Client: The target is a bacterial HTH merR-type domain-containing protein: MEKRNEDYSALLDVELLKKLVVGIGEVSRITGIPIRKIRYWEEKGIIQSQKDKEGTTRRYDYMNIKKILLIQEMLEEGFTLEASVKKVEKRLLTLNDMFKNLSNHLEDKSSNSEEK

The starting antibody Fv, numbered sequentially along each chain: VH: QVQLVQSGAEVKKPGASVKVSCKASGYNFLTSLIHWVRQAPGQGLEWMGRIYPHKGTTKYAPRLQDRVTMTRDTSTSTVYMELSSLRSEDTAVYYCARQDIDAPDGTGAFDYWGQGTTVTVSS VL: DVVMTQSPLSLPVTLGQPASISCKSSQSLLHSNGTNNLNWFQQRPGQSPRRLIYKGSNRDSGVPDRFSGSGSGTDFTLKISRVEAEDVGVYYCMQLVDFLRTFGQGTRLEIK

A model of the two together, with the target as the first chain:
Amino acid sequence: MEKRNEDYSALLDVELLKKLVVGIGEVSRITGIPIRKIRYWEEKGIIQSQKDKEGTTRRYDYMNIKKILLIQEMLEEGFTLEASVKKVEKRLLTLNDMFKNLSNHLEDKSSNSEEK
Amino acid sequence: QVQLVQSGAEVKKPGASVKVSCKASGYNFLTSLIHWVRQAPGQGLEWMGRIYPHKGTTKYAPRLQDRVTMTRDTSTSTVYMELSSLRSEDTAVYYCARQDIDAPDGTGAFDYWGQGTTVTVSS
Amino acid sequence: DVVMTQSPLSLPVTLGQPASISCKSSQSLLHSNGTNNLNWFQQRPGQSPRRLIYKGSNRDSGVPDRFSGSGSGTDFTLKISRVEAEDVGVYYCMQLVDFLRTFGQGTRLEIK
Repeated sequence: MEKRNEDYSALLDVELLKKLVVGIGEVSRITGIPIRKIRYWEEKGIIQSQKDKEGTTRRYDYMNIKKILLIQEMLEEGFTLEASVKKVEKRLLTLNDMFKNLSNHLEDKSSNSEEK
Repeated sequence: QVQLVQSGAEVKKPGASVKVSCKASGYNFLTSLIHWVRQAPGQGLEWMGRIYPHKGTTKYAPRLQDRVTMTRDTSTSTVYMELSSLRSEDTAVYYCARQDIDAPDGTGAFDYWGQGTTVTVSS
Repeated sequence: DVVMTQSPLSLPVTLGQPASISCKSSQSLLHSNGTNNLNWFQQRPGQSPRRLIYKGSNRDSGVPDRFSGSGSGTDFTLKISRVEAEDVGVYYCMQLVDFLRTFGQGTRLEIK
């Protein structure tokens, strides 16, 4: 793990991350997971893609790529696919709750700063 | 065909160490975990731990964590289990078993086993 | 740890008669997709364990159809509809709900 610069945390943009999508070939290269396995997980409803405007190419957003990485990590730890999916989905729900709490805290700070 | 071939029987004294090998063939060594399970005479099966050969990462049963080490040699498709500070209760048959993490629907869990390696610990 | 408890521990059976082996877990092994994280193994005298049943009820390739697995959650059963001489051995259940695998104590099946 490399040192993290504090300024980089201020550049995190959740809405931009939602828009960053890549094709299945790039997902496979990023994750190291074979395209066939990614398709299998989508078929089982573990991950979901979106089609581009032409409807010809499936695209995967950051959250699905993160889900793929976390599931693979759990499989490598020795969990079954079913157990891995359950644990990852629980972890993602916890992270989502943390983001909601952070957003509320930042909104409260912004409101207070605008008061004279 | 998938095979797991283990090293031969060992006789050890208390306090020594033993290193058992498990050579894999017939599948992609890097897409599976190798588990180690032992069986004392007349007793049931006890899970010892597992290794993921691709990354060399391990997990061990808490009871054995301080004494067991698992390693691999990817060039020979072989994993090793070393148990140190041997005691008479470590006398057992030691098995390796595969978990194919690429198999669909979890069908690859403990589908293939090695032939077993007898380790006898006696003074 | 998930504790797996088998009964009976010793099961003498007459050739051609049915046999039934119980396995109970201290935690639910049921997945939300309706499958169970439980495997059954057979160990014949002097041999390595062999998987018979995976995910609670799925027979492995080459396993005779006289073997069946049933149950869900915490209670599981392995049945042999007509015991044959080659069925002699010890049968184990194993949970896969956690990375730390645990086995039942084993059930020794013998011919009377």

Consultant: All structures and outcomes here are computed predictions, with no experiments behind them.

Client: Will heavy-chain Tyr52Asp let the binder engage the target more strongly?

Consultant: No, far less strongly, by prediction. This CDR-H2 tyrosine lies against target Glu76 and hydrogen-bonds to it. The variant has no reliable pose, but aspartate probably gives up that packing and sets one negative charge near another.

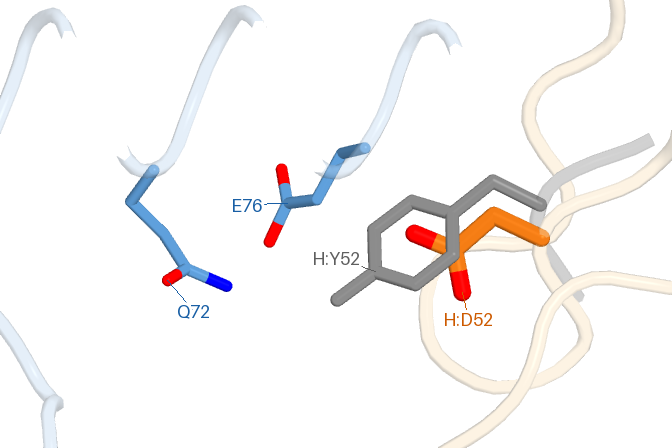
Heavy-chain Tyr52Asp, old side chain gray and new orange, with target Gln72 and Glu76 in blue. Throughout, dashed lines are the polar contacts of just the one model drawn; the text counts only contacts that most of the models share.

Client: Does heavy-chain Asp102Thr do anything to binding at all?

Consultant: Yes, it greatly weakens predicted binding. The aspartate, in CDR-H3, forms a salt bridge with target Lys37. Neutral threonine cannot pair charges, a plausible cause, though the variant's placement is uncertain.

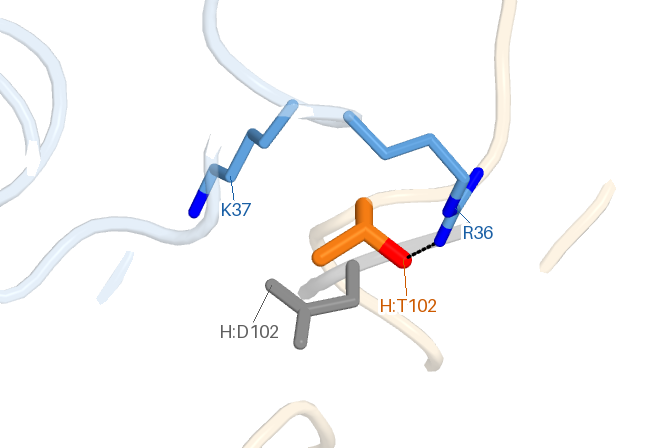
Heavy-chain Asp102Thr with target Arg36 and Lys37.

Client: I'm considering ordering heavy-chain Asp105Glu. Does it bind better or worse than the current lead?

Consultant: Worse; predicted binding drops. This CDR-H3 aspartate hydrogen-bonds to target Tyr40 through both backbone and side chain, close to target Glu82. Longer glutamate might disturb those bonds while keeping the repulsion, but no dependable structure confirms that.

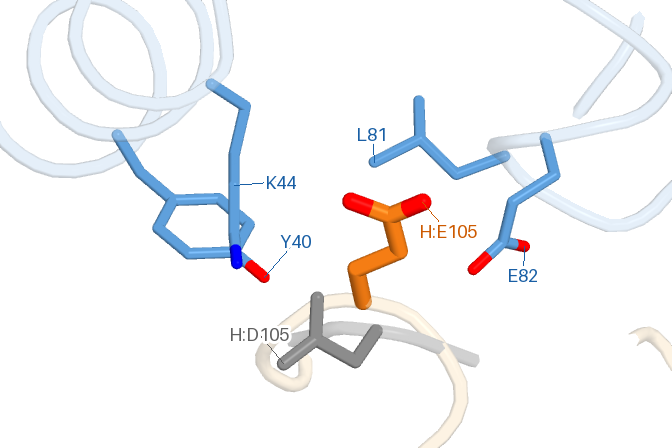
Heavy-chain Asp105Glu with target Tyr40, Lys44, Leu81 and Glu82.

Client: For light-chain Asp98Val, which way does binding move?

Consultant: Sharply downward in the prediction. This CDR-L3 aspartate only grazes target Phe79, and the variant cannot be placed with confidence, so the contacts don't explain the loss.

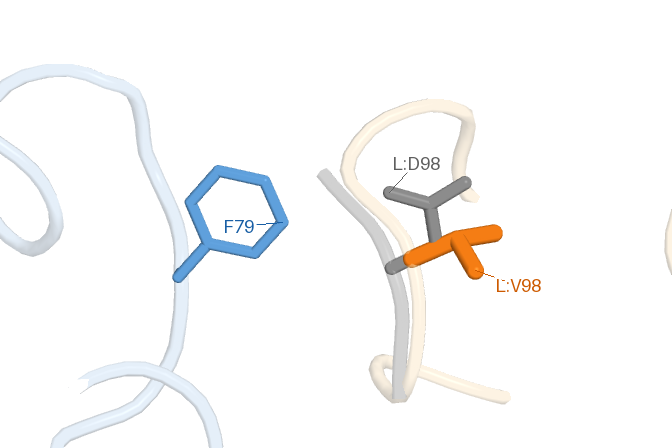
Light-chain Asp98Val, overlaid on the earlier design's pose, with target Phe79.

Client: Will light-chain Val97Leu make the binder hold more strongly?

Consultant: Yes, more strongly, as modelled, and it becomes the current lead. In CDR-L3, valine brushes target Phe79 and Ala83; leucine brushes only Ala83. Heavy-chain Arg50 also loses a hydrogen bond to the backbone of target Glu76. None of this accounts for the gain.

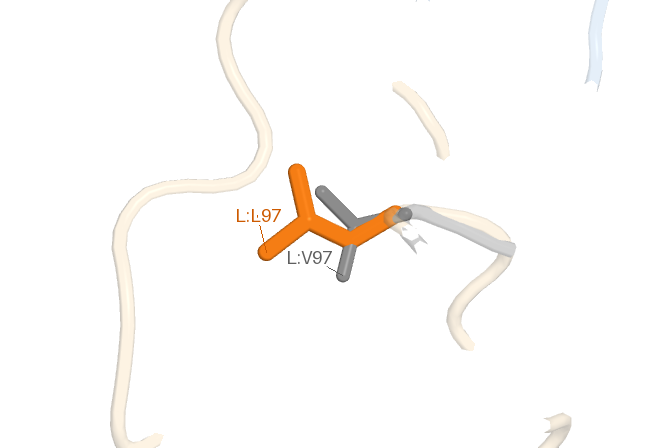
Light-chain Val97Leu, with no target residue near enough to draw.

Client: Does adding light-chain Phe99Leu affect binding?

Consultant: Yes, it strengthens predicted binding and is carried forward. This CDR-L3 phenylalanine rests against target Phe79, whereas leucine meets both Gly78 and Phe79. A smaller, branched hydrophobic side chain may fit this target loop more closely.

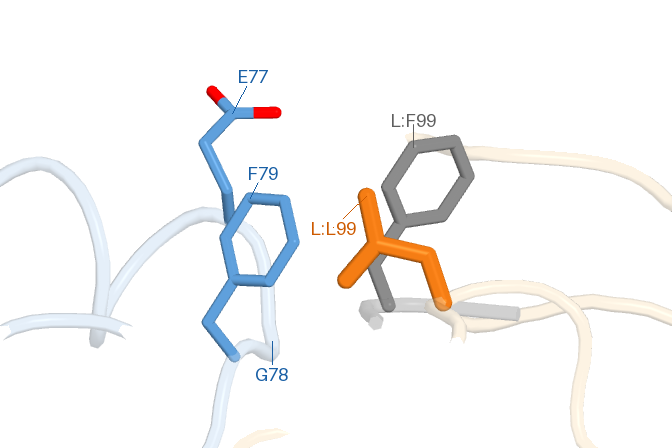
Light-chain Phe99Leu with target Glu77, Gly78 and Phe79.

Client: Would light-chain Arg101Ile bind better or worse than the current lead?

Consultant: Worse; computed binding drops. This CDR-L3 arginine hydrogen-bonds to the backbone of target Gly78, while isoleucine makes no lasting contact. Heavy-chain Gln99 also stops packing against that glycine, and light-chain Asn37 loses its hydrogen bond to target Thr80. Arginine's long, polar reach may steady the whole loop.

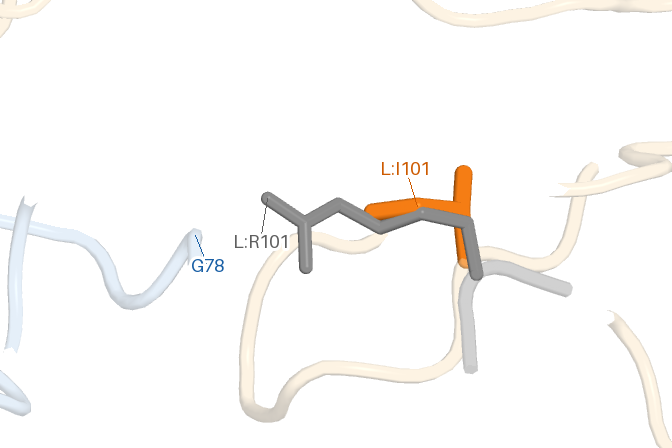
Light-chain Arg101Ile with target Gly78.

Client: Which direction does binding take with heavy-chain Asp105Val?

Consultant: Steeply downward, by prediction. In the current lead, the aspartate simply rests against target Tyr40; valine also reaches Leu81 and Glu82. Heavy-chain Asp102 gains a salt bridge to target Lys37, but heavy-chain Pro104 loses its packing against that lysine and its backbone hydrogen bond to target Trp41. The new contacts seem to come at the cost of CDR-H3's seating.

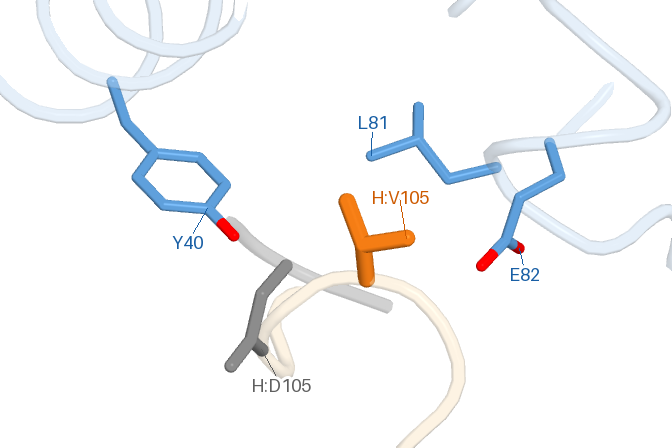
Heavy-chain Asp105Val with target Tyr40, Leu81 and Glu82.

Client: Will heavy-chain Asp102Leu engage the target more strongly?

Consultant: No, much less strongly, as modelled. The current lead's aspartate pairs with target Arg36. Leucine trades that salt bridge for contact with target Pro34 and a backbone hydrogen bond to Lys37. Heavy-chain Gln99 loses its packing against target Gly78, and heavy-chain Pro104 its contacts with target Lys37 and Trp41. Packing apparently cannot replace charge here.

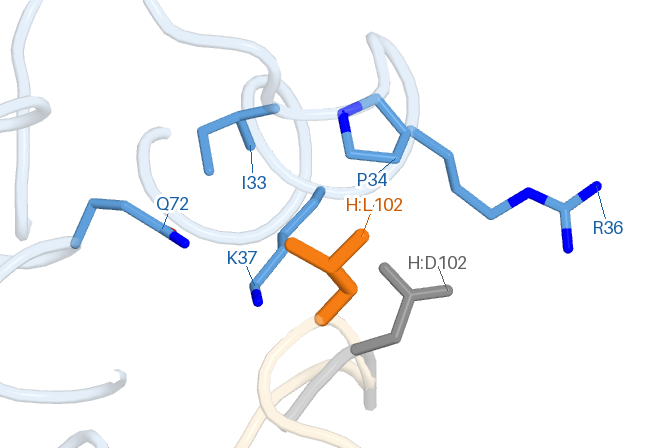
Heavy-chain Asp102Leu with target Pro34, Arg36 and Lys37.

Client: Does heavy-chain Tyr52His make any difference?

Consultant: Yes, it greatly weakens predicted binding. Histidine still lies against target Glu76 but lacks tyrosine's hydrogen bond. Together with the aspartate result, this suggests the position needs a donor that reaches the glutamate.

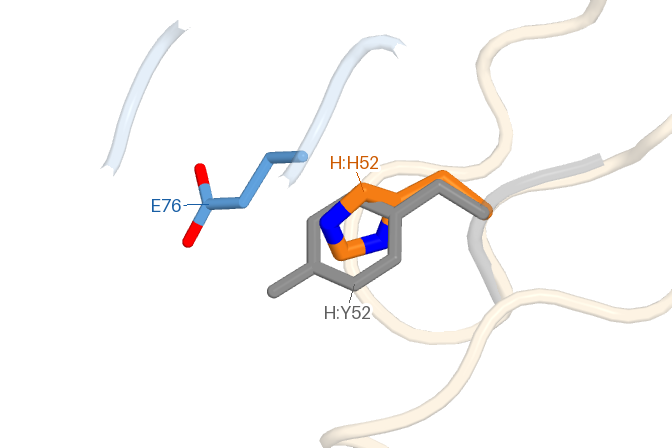
Heavy-chain Tyr52His with target Glu76.

Client: If I order heavy-chain Asp105Tyr, should I expect better or worse binding?

Consultant: Worse; expected binding drops. Either residue sits against target Tyr40. As with valine, heavy-chain Asp102 gains the bridge to target Lys37, while heavy-chain Pro104 loses its hold on target Lys37 and Trp41. Since glutamate also falls short, a short polar side chain may best preserve the loop's shape.

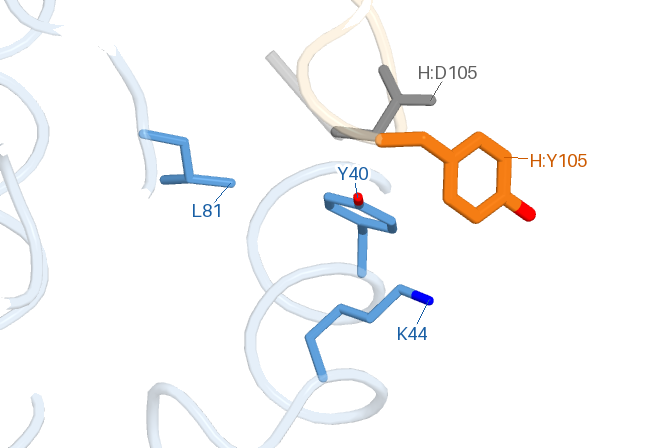
Heavy-chain Asp105Tyr with target Tyr40, Lys44 and Leu81.

Client: Where does binding go with heavy-chain Asp102Trp?

Consultant: Far downward in the prediction. Tryptophan spreads across target Ile33, Lys37, Trp41, Gln72 and Leu75, and its backbone hydrogen-bonds to Lys37, but the Arg36 salt bridge disappears. Heavy-chain Ile101 and Pro104 lose their contacts with target Lys37, and heavy-chain Gln99 its packing against target Gly78. Like threonine and leucine, tryptophan removes the charge that this basic patch seems to want.

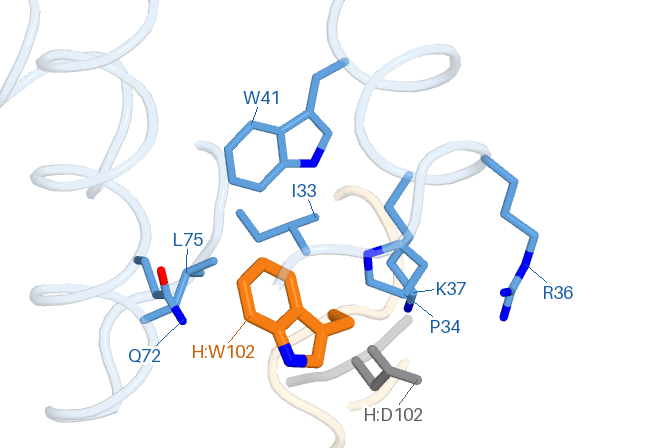
Heavy-chain Asp102Trp with target Ile33, Arg36, Lys37, Trp41, Gln72 and Leu75.

Client: Will light-chain Asn37Asp give a stronger hold?

Consultant: Yes, stronger, as computed, so this change joins the current lead. In CDR-L1, aspartate keeps asparagine's hydrogen bond to target Thr80 and adds packing against it. Light-chain His31 loses its bond to the backbone of target Glu82 but gains contact with target Ala83, and light-chain Asn33 now hydrogen-bonds to that glutamate. The adjusted fit apparently outweighs placing a negative charge near target Glu82.

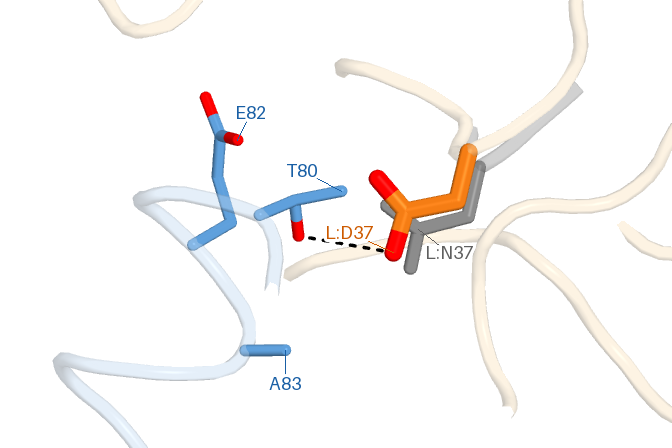
Light-chain Asn37Asp with target Thr80, Glu82 and Ala83.

Client: Does heavy-chain Arg50Lys do anything to binding?

Consultant: Not really; it is predicted to be neutral, and the current lead stays. This CDR-H2 arginine lies against target Glu77, hydrogen-bonds to its backbone and forms a salt bridge with it. Lysine keeps all but the bridge, which therefore looks dispensable.

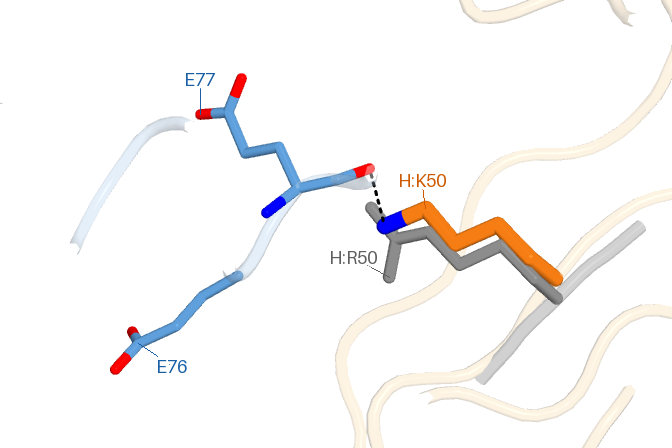
Heavy-chain Arg50Lys with target Glu76 and Glu77.

Client: Is heavy-chain Arg50Leu better or worse than the current lead?

Consultant: Neither; predicted binding is about the same, so arginine stays. Leucine gives up the polar bonds and only skims target Glu77 and Gly78, and heavy-chain Gln99 loses its packing against that glycine. Heavy-chain Leu33 now meets target Glu76, which may compensate.

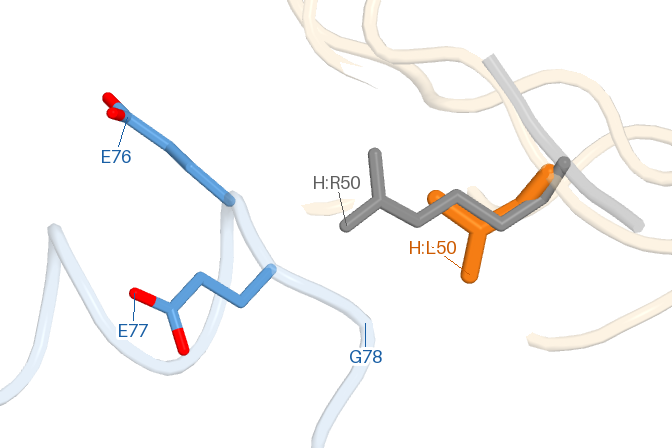
Heavy-chain Arg50Leu with target Glu76, Glu77 and Gly78.

Client: Which way does the heavy-chain Ile101Ala step move binding?

Consultant: Downward; modelled binding deteriorates. Alanine keeps this CDR-H3 position's backbone hydrogen bond to target Lys37 but loses isoleucine's packing against target Leu75 and Glu76. Hydrophobic bulk probably matters against this helix.

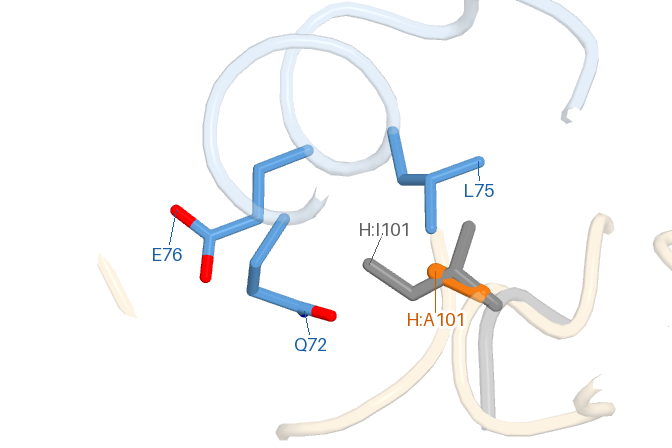
Heavy-chain Ile101Ala with target Gln72, Leu75 and Glu76.

Client: Which design ranks highest overall?

Consultant: The one carrying light-chain Val97Leu, Phe99Leu and Asn37Asp. It is predicted to bind far better than the start, with a confidently modelled interface.

Its sequence: VH: QVQLVQSGAEVKKPGASVKVSCKASGYNFLTSLIHWVRQAPGQGLEWMGRIYPHKGTTKYAPRLQDRVTMTRDTSTSTVYMELSSLRSEDTAVYYCARQDIDAPDGTGAFDYWGQGTTVTVSS VL: DVVMTQSPLSLPVTLGQPASISCKSSQSLLHSNGTNDLNWFQQRPGQSPRRLIYKGSNRDSGVPDRFSGSGSGTDFTLKISRVEAEDVGVYYCMQLLDLLRTFGQGTRLEIK

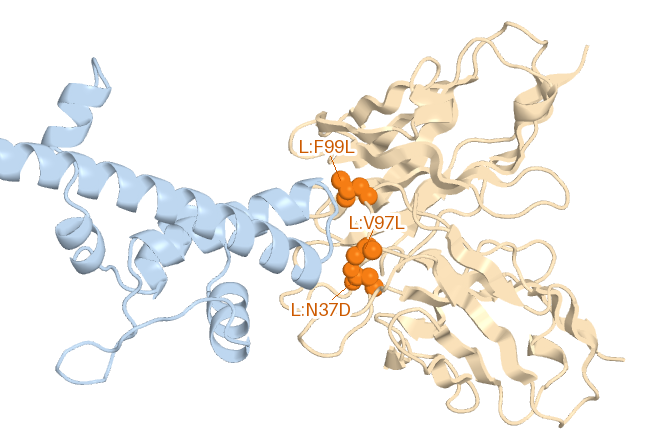
The final complex, target pale blue and binder pale orange, with side chains that differ from the start as orange spheres.

Client: What does this target want from a binder?

Consultant: On the heavy chain, the predictions favor a negative charge at 102 facing target Arg36 and Lys37, tyrosine at 52 bonding to target Glu76, and hydrophobic bulk at 101 against target Leu75. They favor aspartate at 105, with neighboring Pro104 seated against target Lys37, Tyr40 and Trp41. Heavy-chain position 50 tolerates lysine or leucine despite arginine's contacts.

On the light chain, they favor Arg101 bonding to the backbone of target Gly78, leucine at 99 against that glycine and target Phe79, and aspartate at 37 against target Thr80. Light-chain Leu97 and Asp98 are preferred for reasons the contacts leave open.

They argue against removing the hydrogen-bond donors at heavy-chain 52 and light-chain 101, and against swapping heavy-chain Asp102 or Asp105 for hydrophobic residues, even ones that touch more of the target.